Antibody side chains at the surface of a DUF4248 protein

A tryptophan on a helix was the landmark of this site on a DUF4248 domain-containing protein from Prevotellaceae. The binder was an antibody Fv, altered one swap at a time. Every structure and binding effect described here was computed, and none was measured.

Target sequence: MENVNRMYSKTELGLLYFPDATDKDTARRHIMVWIKRCKPLWRELEGMGYDANTKYLPPKMVNAIFEYLGEPGC

Starting design: VH: EVQLVQSGAEVKKPGSSVKVSCKASGGTFSNHGYSWVRQAPGQGLEWMGVILPLLDLANYAQKFQGRVTITADESTSTAYMELSSLRSEDTAVYYCARSLGPLYNAFSLAYWGQGTLVTVSS VL: NFMLTQPHSVSESPGKTVTISCTRSSGSIEKYGVQWYQQRPGSAPTTVIYDNNKRLSGVPDRFSGSIDSSSNSASLTISGLKTEDEADYYCQSSDLFKLIAVFGGGTKLTVL

Structure prediction before any mutation:
Amino acid sequence: MENVNRMYSKTELGLLYFPDATDKDTARRHIMVWIKRCKPLWRELEGMGYDANTKYLPPKMVNAIFEYLGEPGC
Amino acid sequence: EVQLVQSGAEVKKPGSSVKVSCKASGGTFSNHGYSWVRQAPGQGLEWMGVILPLLDLANYAQKFQGRVTITADESTSTAYMELSSLRSEDTAVYYCARSLGPLYNAFSLAYWGQGTLVTVSS
Amino acid sequence: NFMLTQPHSVSESPGKTVTISCTRSSGSIEKYGVQWYQQRPGSAPTTVIYDNNKRLSGVPDRFSGSIDSSSNSASLTISGLKTEDEADYYCQSSDLFKLIAVFGGGTKLTVL
């Protein structure tokens, strides 16, 4: 897998994982449910500085998400 | 070397339950999804459900909702499928199958267990 | 939920090429992906193709997978048919949002 070198919004990640979601908010909320349910990933994200105000995820957070949940298109 | 070894065949009476085990070796247990798929005599493959150990989450085909429970024990690298209120129509070979990945690739089933025959007869 | 439709049977002579189709009733088969499994009589299934067109390690390159997005269908193509290819073949696809998988009804391949 290639390392991510840019930021992603949570909505963008949602649409990557769930391209047939009925709308962008549904896609975003659904991927966040999976992220929080993956406890080792969630602990890593919090340790990297994720909080409720986070709207855009820096490369290291996105790389962690792809590592734990699998990278779409790969 | 990836191997999925299932528990042995079972003969059950209608109304009882069966619990089939699937011991996985090779790789990290939680990096994969584990699906259960059954095949009645002369019939095709029927997906029953999945466990995603990384998320501690299971989901089931609507047909089996309420009768099937799929669990995993990471300490023993073993997935389980329990089917309750057995009927003669549940006579089938039950397979476990391991996916390539933990969520996105959870349904890219790469490796299969040998199957467990469950016979339900009065 | 969605359905996957396969022909019930196909047959072809040794050395020839056969194609087995799989049509998804709703949702993009390309984006959700399709897997292909081979099952010989009395045996567990084995994986031939995953993620539309990728061969599992050890699968001969005469097996290939493809997608036709306009008909929302997938195909398993087996060239240079051998008698050992006689088996049942299943396609499978999924809906990751709902966290479900569905198998096609299966296709019996006879090598005459």
């Amino acid at each position: 897998m290639e390392n991510v070198n840019r930021m992603y919004s949570k909505t963008e990640l949602g649409l990557l994982y769930f391209p047939d979601a009925t709308d962008k908010d549904t896609a975003r909320r659904h991927i966040m449910v999976w992220i929080k349910r993956c406890k080792p990933l969630w602990r890593e994200l919090e340790g990297m500085g994720y909080d409720a105000n986070t709207k855009y995820l820096p490369p290291k957070m996105v790389n962690a998400i792809f590592e734990y949940l699998g990278e779409p298109g790969c | 070397e990836v191997q999925l070894v299932q528990s042995g065949a079972e003969v059950k009476k209608p109304g009882s339950s069966v619990k089939v085990s699937c011991k996985a070796s090779g790789g990290t247990f939680s990096n994969h999804g584990y699906s259960w798929v059954r095949q009645a005599p002369g019939q095709g493959l029927e997906w029953m459900g999945v466990i995603l150990p990384l998320l501690d989450l299971a989901n089931y085909a609507q047909k089996f909702q309420g009768r099937v429970t799929i669990t995993a024990d990471e300490s023993t690298s073993t997935a389980y499928m329990e089917l309750s209120s057995l009927r003669s129509e549940d006579t089938a070979v039950y397979y476990c199958a391991r996916s390539l990945g933990p969520l996105y690739n959870a349904f890219s089933l790469a490796y299969w267990g040998q199957g467990t025959l469950v016979t339900v007869s009065s | 939920n969605f359905m996957l439709t396969q022909p019930h049977s196909v047959s072809e002579s040794p050395g020839k090429t056969v194609t087995i189709s799989c049509t998804r009733s709703s949702g993009s088969i390309e984006k959700y992906g399709v897997q292909w499994y081979q099952q010989r009589p009395g045996s567990a299934p084995t994986t031939v193709i995953y993620d539309n067109n990728k061969r599992l390690s050890g699968v001969p390159d005469r097996f290939s997978g493809s997608i036709d997005s306009s008909s929302n269908s997938a195909s398993l193509t087996i060239s240079g048919l051998k008698t050992e290819d006689e088996a049942d073949y299943y396609c499978q696809s999924s809906d990751l949002f709902k966290l479900i998988a569905v198998f096609g009804g299966g296709t019996k391949l006879t090598v005459l």

Numbering runs sequentially along each chain rather than by an antibody scheme. Binder residues are marked VH or VL, and unmarked residues belong to the target.

At the start, the tryptophan, W34, lay against VH L55, VH L57, VH L103 and VL L99. CDR-H2 also met R37 and C38, while CDR-H3 reached Y17 and the target's tail from L69 onward. The light chain covered the loop from F18 to D20, along with T26 and H30.

The first step, VH N105Y in CDR-H3, was predicted to improve binding. The asparagine had only grazed C74, whereas tyrosine rested against it and hydrogen-bonded to the backbone of E71, G73 and C74. Its longer reach probably outweighed two lost hydrogen bonds, from VH Y104 to G73 and from VL Y32 to D20. The swap was kept.

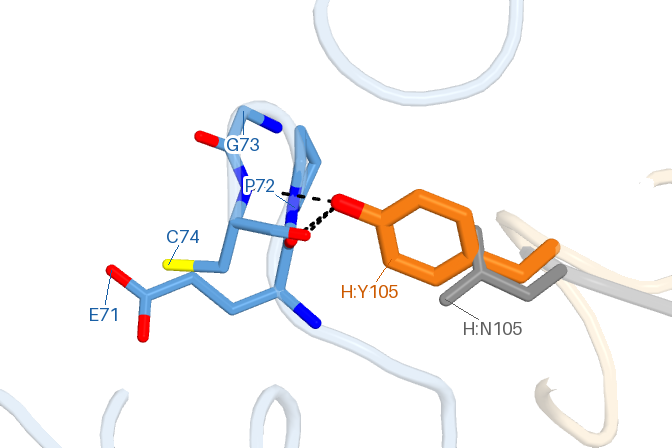
VH N105Y, with the old side chain gray, the new one orange and target residues E71 to C74 blue. These views use one predicted model apiece and draw its polar contacts as dashes; the text goes by what most predictions agree on, which may be fewer bonds.

VL K31N in CDR-L1 was predicted to be helpful. Both side chains lay against P19, but with asparagine the neighboring VL Y32 also met P19 and recovered its hydrogen bond to D20. The benefit may have come from better seating of this loop, even though VL D95 now sat near the like charge of D20. This swap was carried forward too.

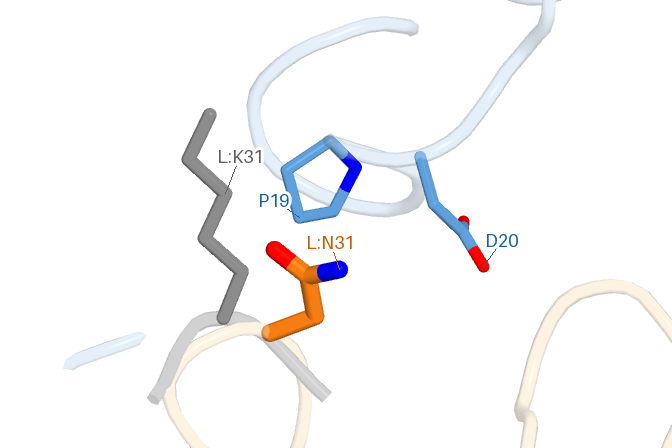
VL K31N beside target P19 and D20.

VL L96Y in CDR-L3 was predicted to be severely damaging. Leucine had made a nonpolar contact with F18, but the tyrosine could not be placed reliably. A bulky ring may not have fitted, though no contacts established that. Leucine stayed.

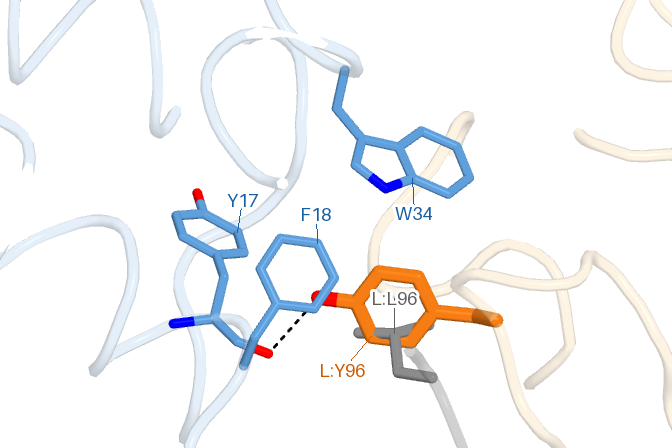
VL L96Y with target Y17, F18 and W34.

In CDR-H3, VH P102Y was predicted to impair binding and was dropped. Proline had sat against L69, while tyrosine only skimmed Y68, L69 and G70. New contacts elsewhere, including VH L52 with W34, apparently did not make up for the looser fit here.

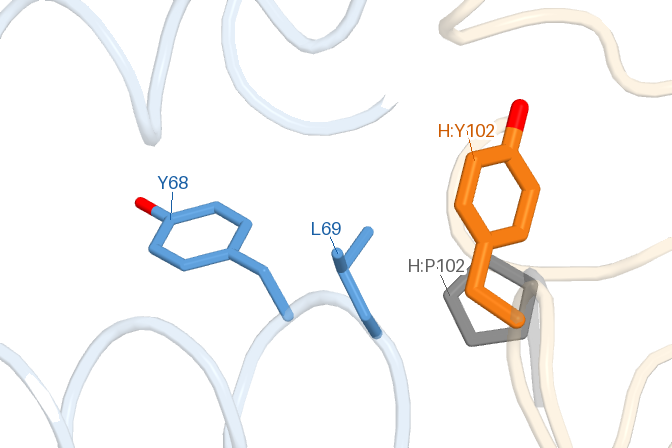
VH P102Y near target Y68 and L69.

At the adjacent position, VH L103Y was predicted to be harmful. Leucine had touched W34 and L69. Tyrosine kept both, reached Y17 and F18, and hydrogen-bonded to W34, but VH P102 came away from L69. The larger ring may have won its contacts by displacing the loop, and it was not retained.

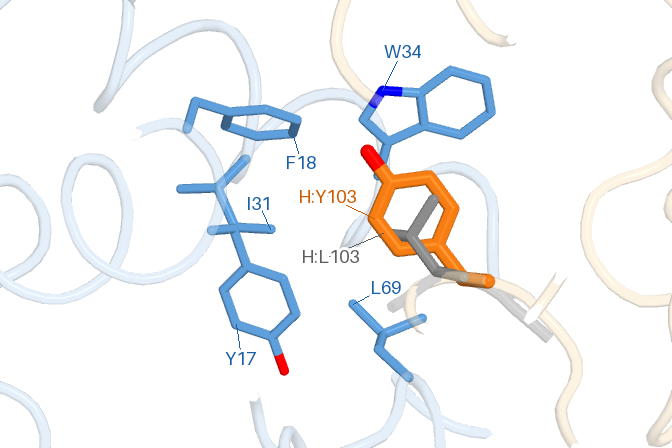
VH L103Y among target Y17, F18, I31, W34 and L69.

VH Y104K was predicted to impair binding greatly. Tyrosine had lain against Y17, G70 and P72, with a main-chain hydrogen bond to the backbone of L69. Lysine lost that bond and merely brushed L69, E71 and P72, while VH Y105 lost its bond to E71. A thin, charged chain seemed a poor replacement for a broad ring, and the swap was discarded.

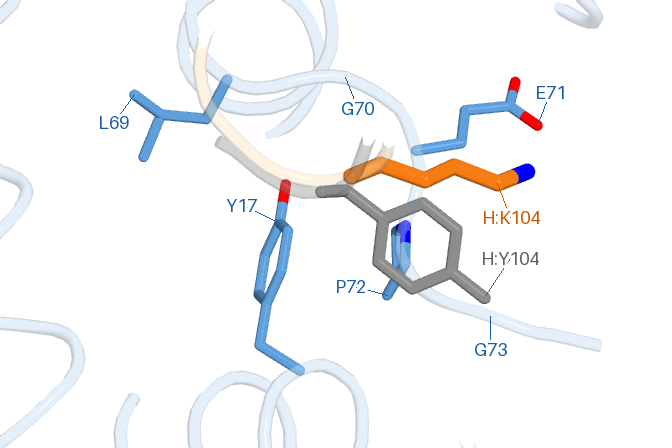
VH Y104K with target Y17 and L69 to G73.

Another swap there, VH Y104R, was predicted to be damaging relative to the best design so far. Arginine preserved the backbone bond to L69 and lay along E71, P72 and G73, but gave up Y17 and G70, and the bond from VH Y105 to E71 again disappeared. Its flat guanidinium group perhaps imitated part of a ring, which would explain a smaller penalty than lysine's. Tyrosine remained.

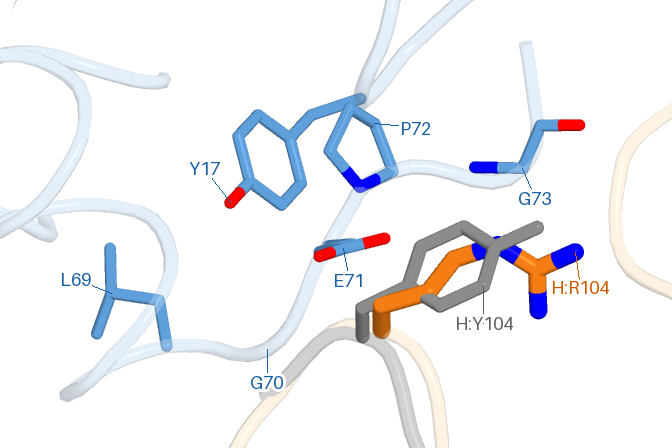
VH Y104R with target Y17 and L69 to G73.

Back in CDR-L1, VL Y32M was predicted to be harmful. Tyrosine had covered P19 and D20 and hydrogen-bonded to D20, whereas methionine kept only the packing against D20. VL N31 picked up a bond to that aspartate, but this apparently could not replace a ring and hydroxyl working together. The swap was set aside.

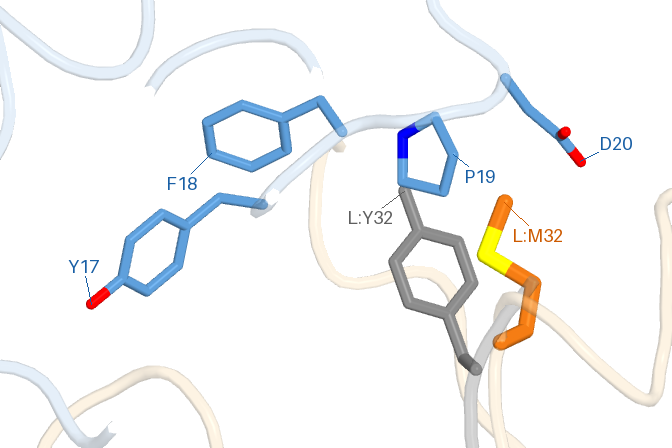
VL Y32M alongside target Y17 to D20.

The charge reversal VL D95K in CDR-L3 was predicted to be very harmful. Aspartate had been close to the negative D20, so lysine might have formed a salt bridge, yet it scarcely reached D20, and VH Y105 lost its bond to E71. These contacts did not explain so large a penalty. The aspartate, which may have supported the binder's own loops, stayed.

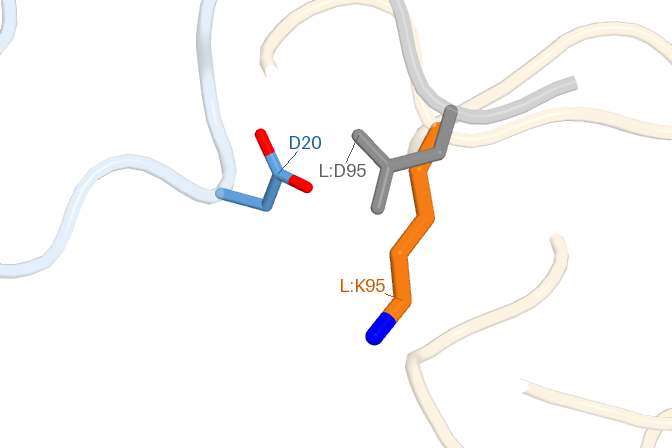
VL D95K near target D20.

VH L103P in CDR-H3 was predicted to improve binding greatly. Proline touched W34 and L69 just as leucine had, and the differences lay around it. VH P102 gained G70, VH Y105 re-formed a backbone contact by hydrogen-bonding to G73, and VL Y32 bonded to the backbone of Y17, although VH L57 left W34. Proline restricts the main chain, so it plausibly held the loop in a shape that suited its neighbors. The swap joined the best design so far.

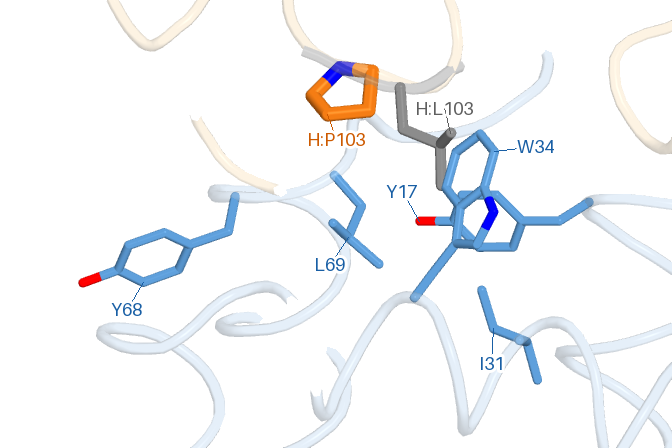
VH L103P among target Y17, I31, W34, Y68 and L69.

VL L99M in CDR-L3 was predicted to be tolerated, with no clear gain. Leucine had hardly reached W34, while methionine settled against it, as did VH L52. Extra contact with an already covered tryptophan seemed to add little, and leucine was kept.

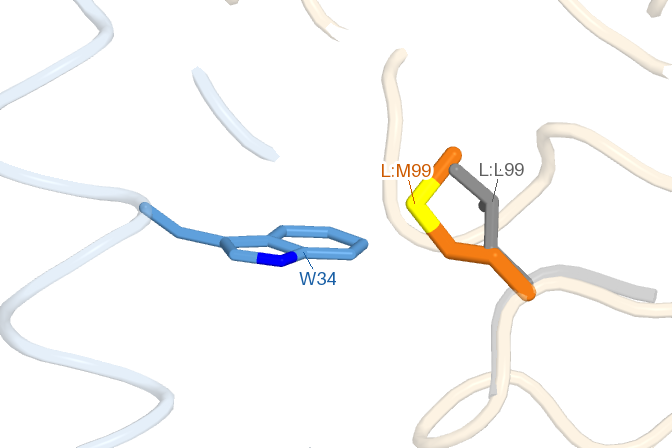
VL L99M beside target W34.

With VL N31D, predicted binding was essentially unchanged. Aspartate rested on P19 as asparagine had, while bringing a negative charge near D20. Since both short residues fared better than the original lysine would suggest, modest size or the absence of positive charge may have been what counted. Asparagine stayed.

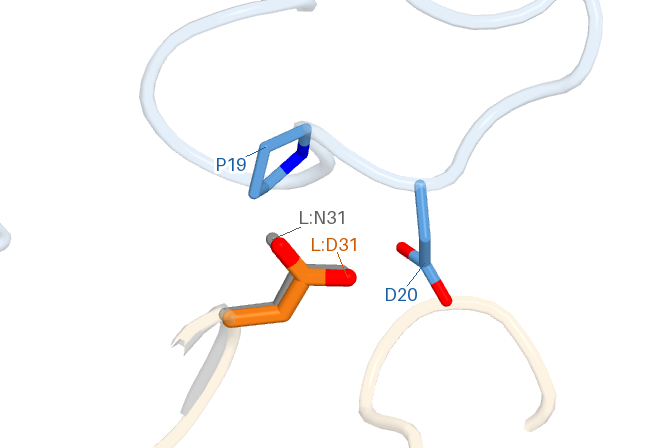
VL N31D beside target P19 and D20.

In CDR-L3, VL F97L was predicted to be harmless. Like phenylalanine, leucine touched F18, A21 and H30 and kept the backbone hydrogen bond to H30, but it exchanged T26 for D20. Nonpolar bulk appeared sufficient without an aromatic ring. Offering no advantage, the swap was not adopted.

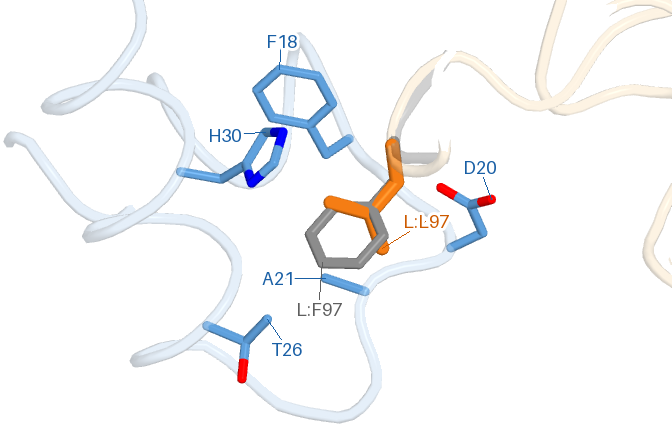
VL F97L with target F18, D20, A21, T26 and H30.

VH P102Q was predicted to be neutral. Glutamine retained proline's contacts with L69 and G70, added Y68 and hydrogen-bonded to the backbone of E67, while VH Y105 lost its bond to G73. Gains and losses may have cancelled, and unlike tyrosine at this position, glutamine stayed close to L69. Proline was retained.

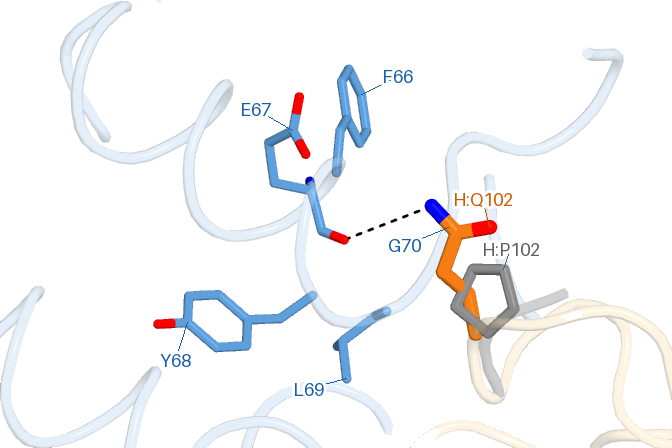
VH P102Q along target F66 to G70.

VH P103G was predicted to impair binding and was rejected. Glycine made only faint contact with W34 and L69, where proline had fitted closely. VH P102 also lost L69 and G70, and VH Y104 lost G70. With flexible glycine and bulky tyrosine both unfavorable, this position seemed to call for a compact, constrained, nonpolar residue.

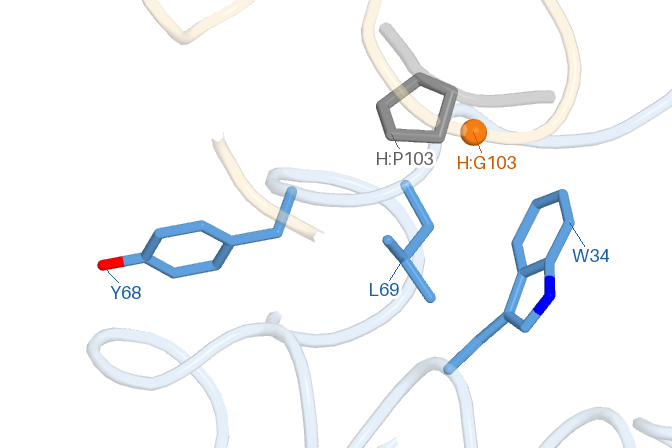
VH P103G with target W34, Y68 and L69.

The best design overall was VH L103P + VH N105Y + VL K31N. It was predicted to bind far better than the start, and its interface was modelled with confidence.

Final design: VH: EVQLVQSGAEVKKPGSSVKVSCKASGGTFSNHGYSWVRQAPGQGLEWMGVILPLLDLANYAQKFQGRVTITADESTSTAYMELSSLRSEDTAVYYCARSLGPPYYAFSLAYWGQGTLVTVSS VL: NFMLTQPHSVSESPGKTVTISCTRSSGSIENYGVQWYQQRPGSAPTTVIYDNNKRLSGVPDRFSGSIDSSSNSASLTISGLKTEDEADYYCQSSDLFKLIAVFGGGTKLTVL

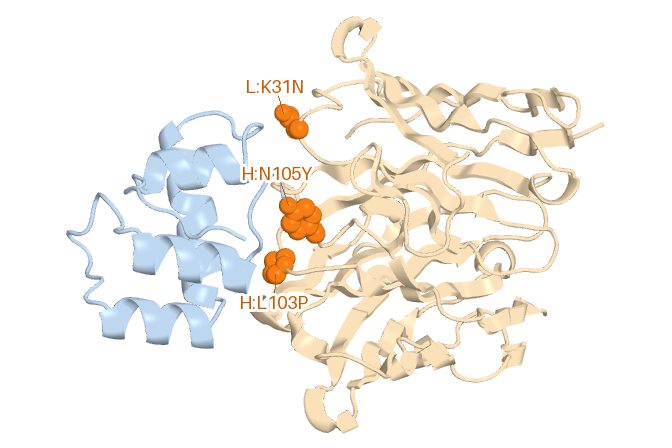
The whole final complex, with the target pale blue, the binder pale orange and the side chains that differ from the start as orange spheres.

The predictions favored an interface built around CDR-H3. That meant proline at VH 103 against W34 and L69, tyrosine at VH 104 across Y17, G70 and P72, and tyrosine at VH 105 bonding to the backbone of the tail. VH 102 accepted proline or glutamine, both of which stayed against L69. VH L54, VH L55 and VH D56 together covered W34, R37 and C38, but were never varied.

On the light chain, the predictions favored a short polar residue at VL 31, tyrosine at VL 32 over P19 and D20, aspartate at VL 95 and leucine at VL 96 against F18. VL 97 and VL 99 each tolerated another nonpolar side chain. The choices predicted to be best avoided were tyrosine at VH 102, VH 103 or VL 96, glycine at VH 103, methionine at VL 32, lysine at VL 95, and either lysine or arginine in place of the ring at VH 104.